# Reading a nanobody interface, change by change

The target is a winged helix-turn-helix transcriptional regulator from Hyphomicrobiales, and the binder is a nanobody.

Target sequence: MSECCPTCGQKLPDDGALQIDYEAGIVVFGGRFASFPKQEFEILAALLESSPRVLSKDQLLARAYPASADEEPEIKIVDVYVCKIRKKLAGIPLNIQTEWGRGYRVILGDLPDA

Starting nanobody: QVQLVESGGGSVQAGGSLRLSCAASGNFGRLLVTGWFRQGPGKEREGVASIVKLLEKTYYTDSVKGRFTISQDNAKNTIYLQMNSLKPEDTAMYFCAGSETLRADIFDEENYEYWGRGTQVTVSS

Modelled complex:
């Protein structure tokens, strides 16, 4: 017999709304918001749109730099963007998880140390 | 920006099953919550089941737990409601809904921006 109560588990955010303004490149939660430069937001948007699936660094790089095959940045830049995005999401219940050997995904999380 | 179209409604005897489908177009991947609502004769519209994408979680009202299953196929941009062990009380117009905003009360219809036209489900005793 499977154990499942599919509605058990993490609670939804109390008293706040989570909203993504894809045109403005901002994330809003309650009285907090974060604004993202173009490449950071393209990576975050890809993670949000594909959530909860993992996206590889190659997939994220292609989203942030879709234009030229001649001037692609090194794939390590994705890790730098993820680091910057994580810092800006402080206090907003979005958690970018590293899936070692696979890439990144975003899920709903509690505040840090919760 | 997102259009939702339900299908799969119809008449069935009590104890039977139906599967509703909701085809989505537009920016389906940007919906943070999707779900099903229903409105029975002479009643207010009420929540039935929801998916919160960022949690990989499904939610059900008590009246349908164990009988209904909500699911979603992101490759097909389609939301499903499998309804088993149907009762006459399940007779209603069923609506697919979605929002780009996630709020705690996922069964409050005012928190949903996108709605289908509905599909009728009739359960005879």

All structures and outcomes here come from computer predictions of the complex, and none is measured. Residues are numbered sequentially along each chain, without an antibody numbering scheme.

The starting design uses all three binding loops. In CDR1, Arg30 rests against target Tyr22 and forms a salt bridge with target Glu49, while Leu32 meets target Leu18. In CDR2, Lys53 hydrogen-bonds to the target backbone at Leu48 and Glu49, and Glu56 pairs with target Arg105. Between them, Leu54 nestles among target Leu94, Val106, Ile107 and Leu108, bonding backbone to backbone with the last. In CDR3, Leu102 makes a similar bond with target Leu18.

Each trial changes the binder and is compared with the parent sequence, the best design so far.

## p.Leu102Val/p.Ala104Phe

What does p.Leu102Val/p.Ala104Phe do in CDR3? The modelled interface deteriorates sharply. In the parent, Leu102 touches target Leu108 besides making its backbone bond, and Ala104 grazes target Leu12 and Pro13. The variant cannot be placed reliably, so its contacts are unknown. Valine may be too short or phenylalanine too bulky.

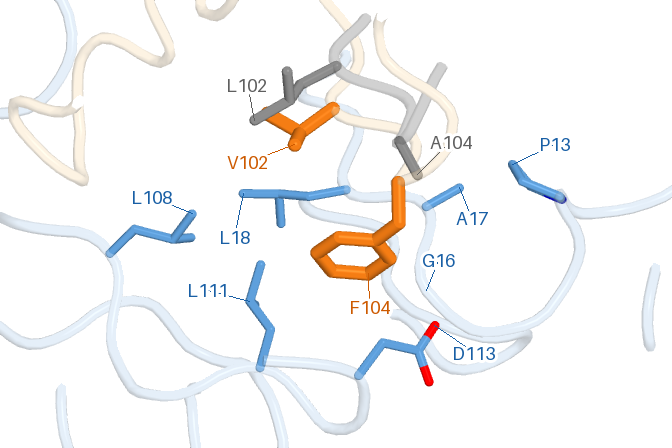
The p.Leu102Val/p.Ala104Phe changes near target Pro13, Leu18 and Leu108, with old side chains gray, new ones orange and target residues blue. Only one of the repeated predictions is pictured each time, with dashes for its possible hydrogen bonds; the discussion ignores those that don't recur across predictions.

## p.Arg30Ala/p.Thr101Ser

How does p.Arg30Ala/p.Thr101Ser fare? It is predicted to bind far worse, and no dependable arrangement emerges. Alanine cannot reproduce the Arg30 salt bridge to target Glu49 and offers little surface to target Tyr22, whereas Thr101 only skims target Ala17, Leu18 and Gln19. Either change could contribute.

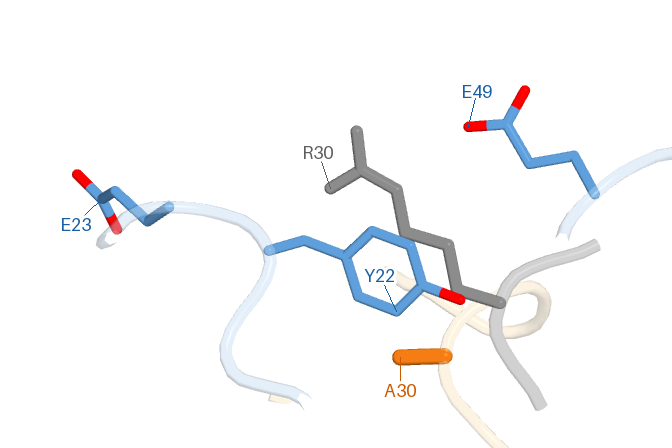
The p.Arg30Ala change beside target Tyr22, Glu23 and Glu49.

## p.Arg30His

What follows from p.Arg30His? The modelled interface improves, and this becomes the parent sequence. Histidine still lies against target Tyr22 and Glu49, with a hydrogen bond to Glu49 replacing the salt bridge. A compact polar ring may suit this aromatic and acidic patch better than a long, flexible chain.

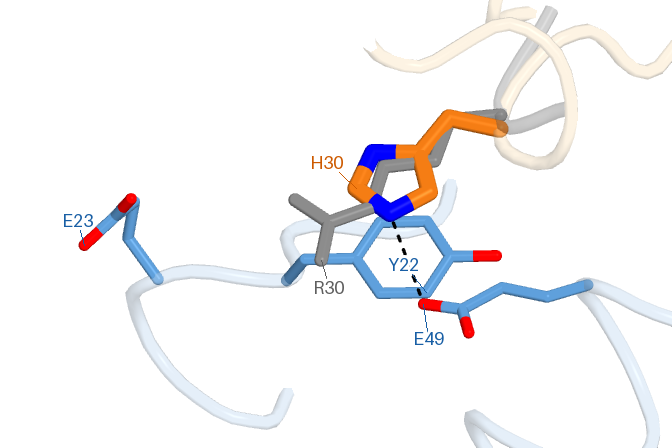
The p.Arg30His change beside target Tyr22, Glu23 and Glu49.

## p.Tyr59Phe

What happens when p.Tyr59Phe removes a hydroxyl from CDR2? The change is computed to be unfavorable. Tyr59 has no stable partner in this parent, while phenylalanine meets target Thr7 and Gln10. Other contacts appear too, including a hydrogen bond from binder Lys57 to target Gln10. These gains leave the outcome unexplained.

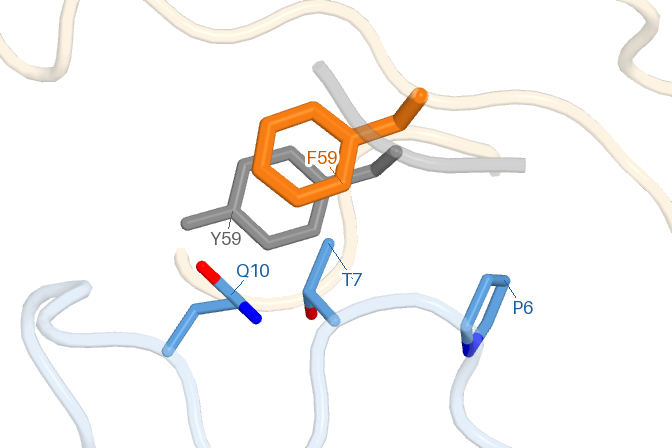
The p.Tyr59Phe change near target Pro6, Thr7 and Gln10.

## p.Leu55Glu/p.Phe107Leu

Does p.Leu55Glu/p.Phe107Leu make a difference? Predicted binding is about the same, and the parent sequence stays. Glu55 leans on target Leu108 as leucine does, perhaps through its hydrocarbon stem, and neither residue at binder position 107 holds a contact. Binder Lys53 moves its hydrogen bond from the backbone of target Leu48 to that of Glu49.

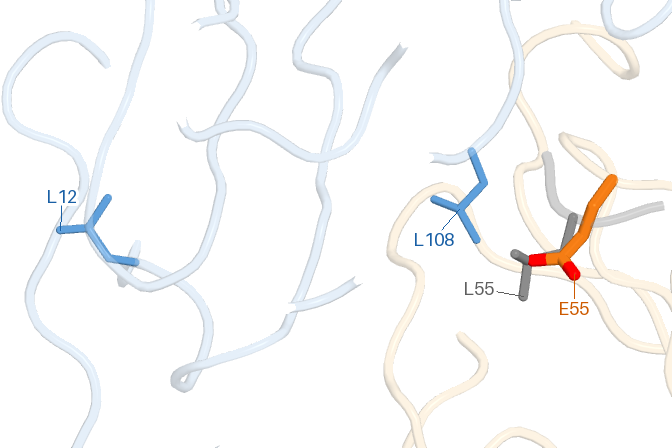
The p.Leu55Glu change near target Leu12 and Leu108.

## p.Tyr59Thr

What is the effect of p.Tyr59Thr? The nanobody is predicted to bind worse. Neither tyrosine nor the smaller, branched threonine engages the target consistently, so direct contacts offer no explanation.

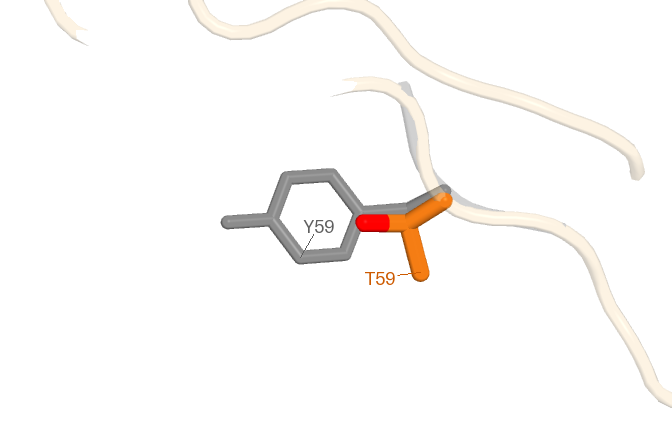
The p.Tyr59Thr change, with the old binder laid onto the new pose and no target residue near enough to draw.

## p.Thr101Ile

How does the design respond to p.Thr101Ile? The modelled interface deteriorates. Threonine in CDR3 brushes target Ala17, Leu18 and Gln19, whereas isoleucine presses against Gln19. A larger, nonpolar group may be a poor neighbor for that polar residue.

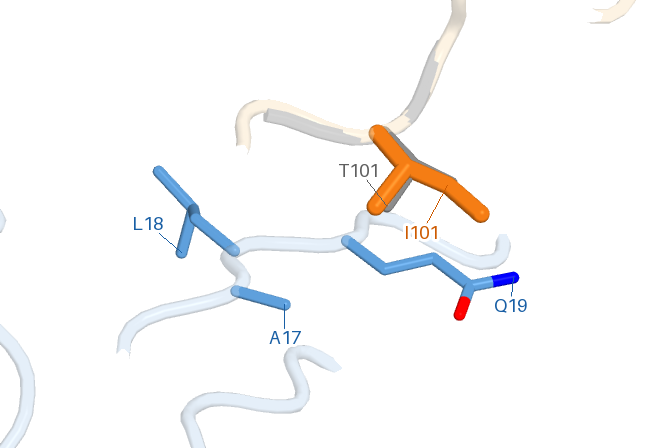
The p.Thr101Ile change beside target Ala17, Leu18 and Gln19.

## p.Glu100Lys/p.Ile106Val

What comes of p.Glu100Lys/p.Ile106Val? This CDR3 pair is computed to be strongly unfavorable. Despite its reversed charge, position 100 still only grazes target Leu18, Gln19 and Ile20. Position 106 loses its faint touch on target Leu12, and binder Leu102 comes away from target Leu108. The loop may be disturbed, though neither change can be singled out.

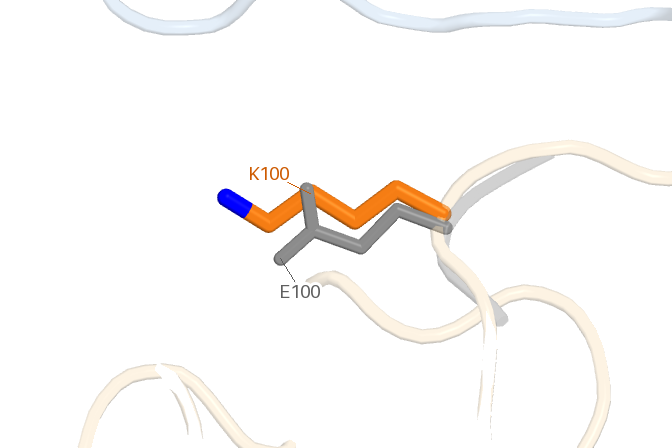
The p.Glu100Lys change, with no target residue near enough to draw.

## p.Ile106Thr

What about p.Ile106Thr? Predicted binding worsens. Isoleucine lightly touches target Leu12, and threonine keeps no regular contact. That loss is small, so the hydrophobic bulk of isoleucine may also help support CDR3.

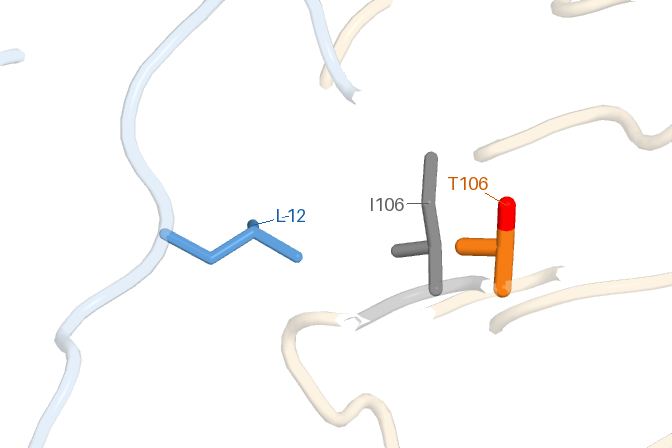
The p.Ile106Thr change near target Leu12.

## p.Phe107Leu

What does p.Phe107Leu do alone? The modelled interface is essentially unchanged, and the parent sequence is retained. Neither side chain has a lasting target contact, which suggests that the aromatic ring at this CDR3 position is dispensable.

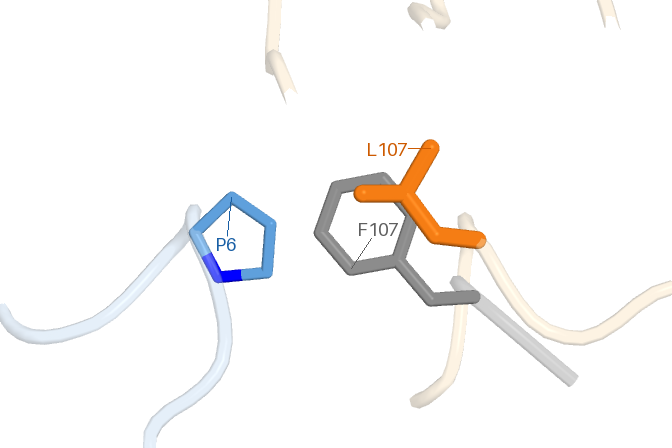
The p.Phe107Leu change near target Pro6.

## p.Thr101Ile/p.Ile106Thr

How does the combination p.Thr101Ile/p.Ile106Thr behave? It is predicted to bind much worse. Ile101 again presses on target Gln19, while Thr106 grazes target Leu12 as isoleucine does. Each change is unfavorable alone, and their costs appear to accumulate.

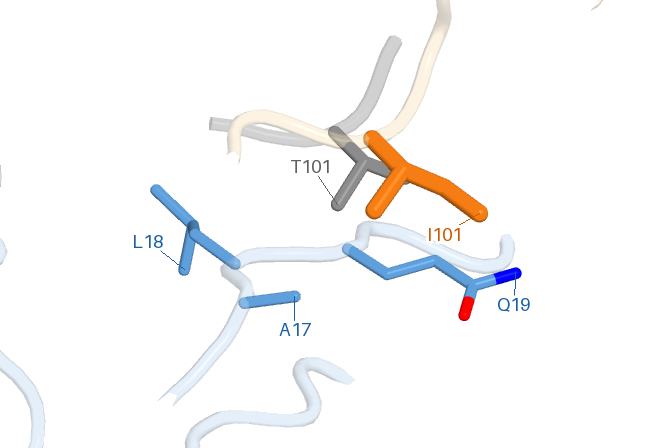
The p.Thr101Ile change beside target Ala17, Leu18 and Gln19.

## p.Leu55Met/p.Ala104Tyr

Where does p.Leu55Met/p.Ala104Tyr lead? The modelled interface deteriorates greatly. Methionine preserves the contact with target Leu108. Ala104 sits against target Leu12 and Asp14 in this parent, but tyrosine only brushes target Pro112. Binder Lys53 also loses target Ser51, and binder Leu54 loses target Leu94 and Ile107. The large ring may not fit where alanine does, although methionine could share the blame.

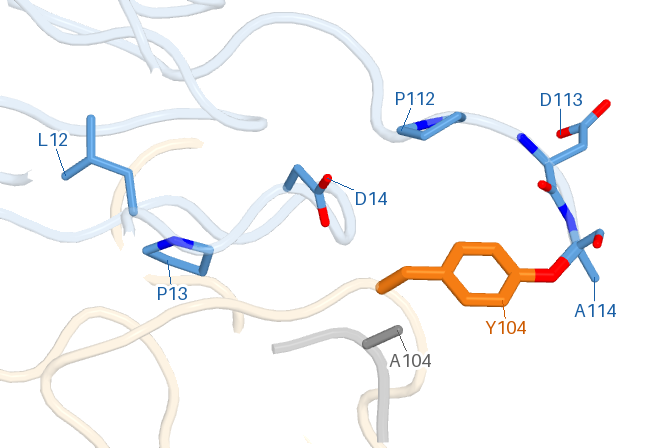
The p.Ala104Tyr change near target Leu12, Asp14 and Pro112.

## p.Gly29Pro/p.Leu55Glu

What results from p.Gly29Pro/p.Leu55Glu? The nanobody is predicted to bind better, and both changes enter the parent sequence. In CDR1, Gly29 only skims target Tyr22, Leu48 and Glu49, whereas proline settles against Glu49. Glu55 keeps the contact with target Leu108. Binder Lys53 now hydrogen-bonds to the target backbone at Glu49 and Ser51 instead of Leu48, and its packing moves from Ser51 to Glu49.

Proline may stiffen the loop in a useful shape. The earlier neutral pair containing p.Leu55Glu fits that reading, but proline is never tried alone.

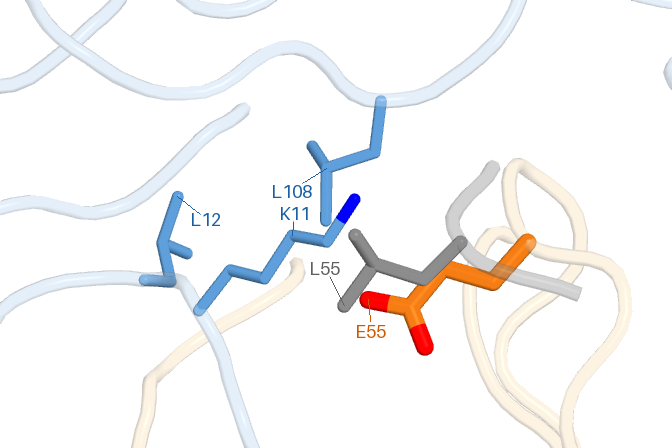
The p.Leu55Glu change near target Lys11, Leu12 and Leu108.

## p.Tyr59Ser

How does p.Tyr59Ser affect this parent? It is computed to be roughly neutral and is not carried forward. Tyr59 now rests on target Gln10, a contact serine gives up, while binder Leu102 gains target Leu111. One may offset the other. Because the parent differs, serine cannot be compared directly with phenylalanine and threonine.

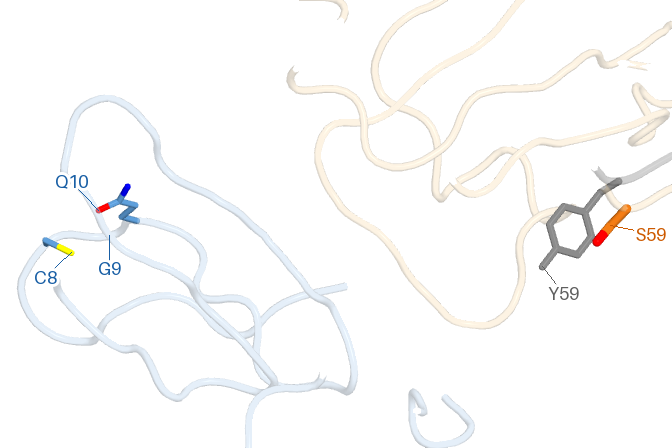
The p.Tyr59Ser change near target Cys8, Gly9 and Gln10.

## p.Leu54Asn

What does p.Leu54Asn do in CDR2? It is computed to be highly unfavorable. Leucine lies against target Leu94, Ile107 and Leu108 and shares a backbone hydrogen bond with Leu108, whereas asparagine retains only Ile107. The binder shifts, its Glu55 leaves target Leu108, and its Lys53 trades the bonds to target Glu49 and Ser51 for one to Leu48. A polar amide probably suits this hydrophobic patch poorly.

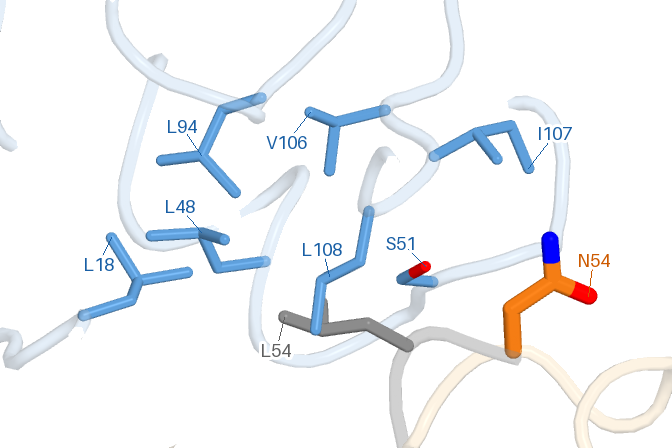
The p.Leu54Asn change among target Leu94, Val106, Ile107 and Leu108.

## p.Ile106Phe

Does p.Ile106Phe alter the picture? Predicted binding holds about level, and the parent sequence stands. Isoleucine here just grazes target Gln10, and phenylalanine finds no steady partner. Together with the threonine result, this suggests that hydrophobic character matters more than a particular contact.

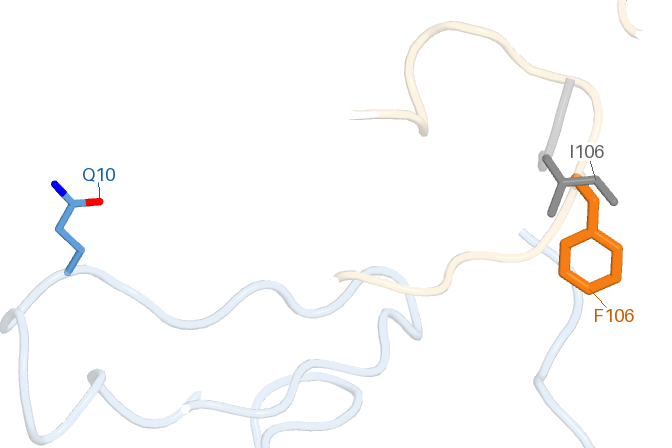
The p.Ile106Phe change near target Gln10.

## The resulting design and what the target wants

The best design carries p.Gly29Pro/p.Arg30His/p.Leu55Glu. It is predicted to bind far better than the start, and its interface is modelled with confidence.

Final nanobody: QVQLVESGGGSVQAGGSLRLSCAASGNFPHLLVTGWFRQGPGKEREGVASIVKLEEKTYYTDSVKGRFTISQDNAKNTIYLQMNSLKPEDTAMYFCAGSETLRADIFDEENYEYWGRGTQVTVSS

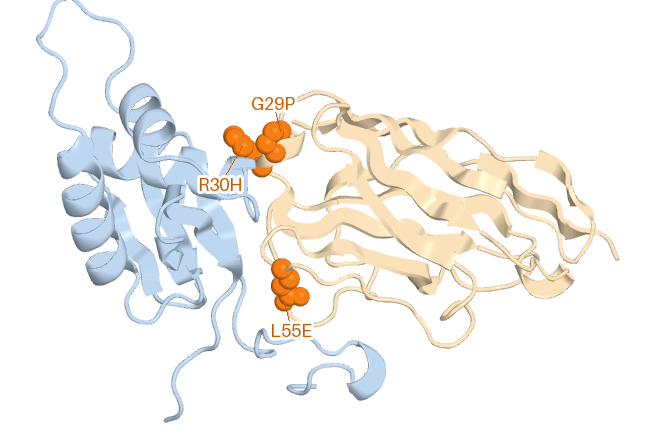
The whole final complex, with the target pale blue, the binder pale orange and side chains that differ from the start as orange spheres.

The predictions favor a hydrophobic center secured by backbone hydrogen bonds. Binder Leu54 covers target Leu94, Ile107 and Leu108 and bonds to Leu108. Binder Leu102 meets target Leu12 and Leu108 and bonds to target Leu18, which binder Leu32 also touches.

Around that center, they favor matched polar groups: binder His30 against target Tyr22 and Glu49, binder Lys53 reaching the target backbone, and binder Glu56 paired with target Arg105. Binder Pro29 and Glu55 are favored as a pair. In CDR3, threonine is preferred to isoleucine at 101, a sizeable hydrophobic residue suits 106, and 107 accepts phenylalanine or leucine.

The predictions argue against polar replacements such as asparagine at binder position 54 or threonine at 106, and show no gain from replacing binder Tyr59. Alanine at 30, lysine at 100, valine at 102 and large rings at 104 warrant caution, though each appears only in an unfavorable pair. Added contacts alone do not ensure a better modelled interface, so the safer course is to preserve the leucine center and refine the fit around target Glu49.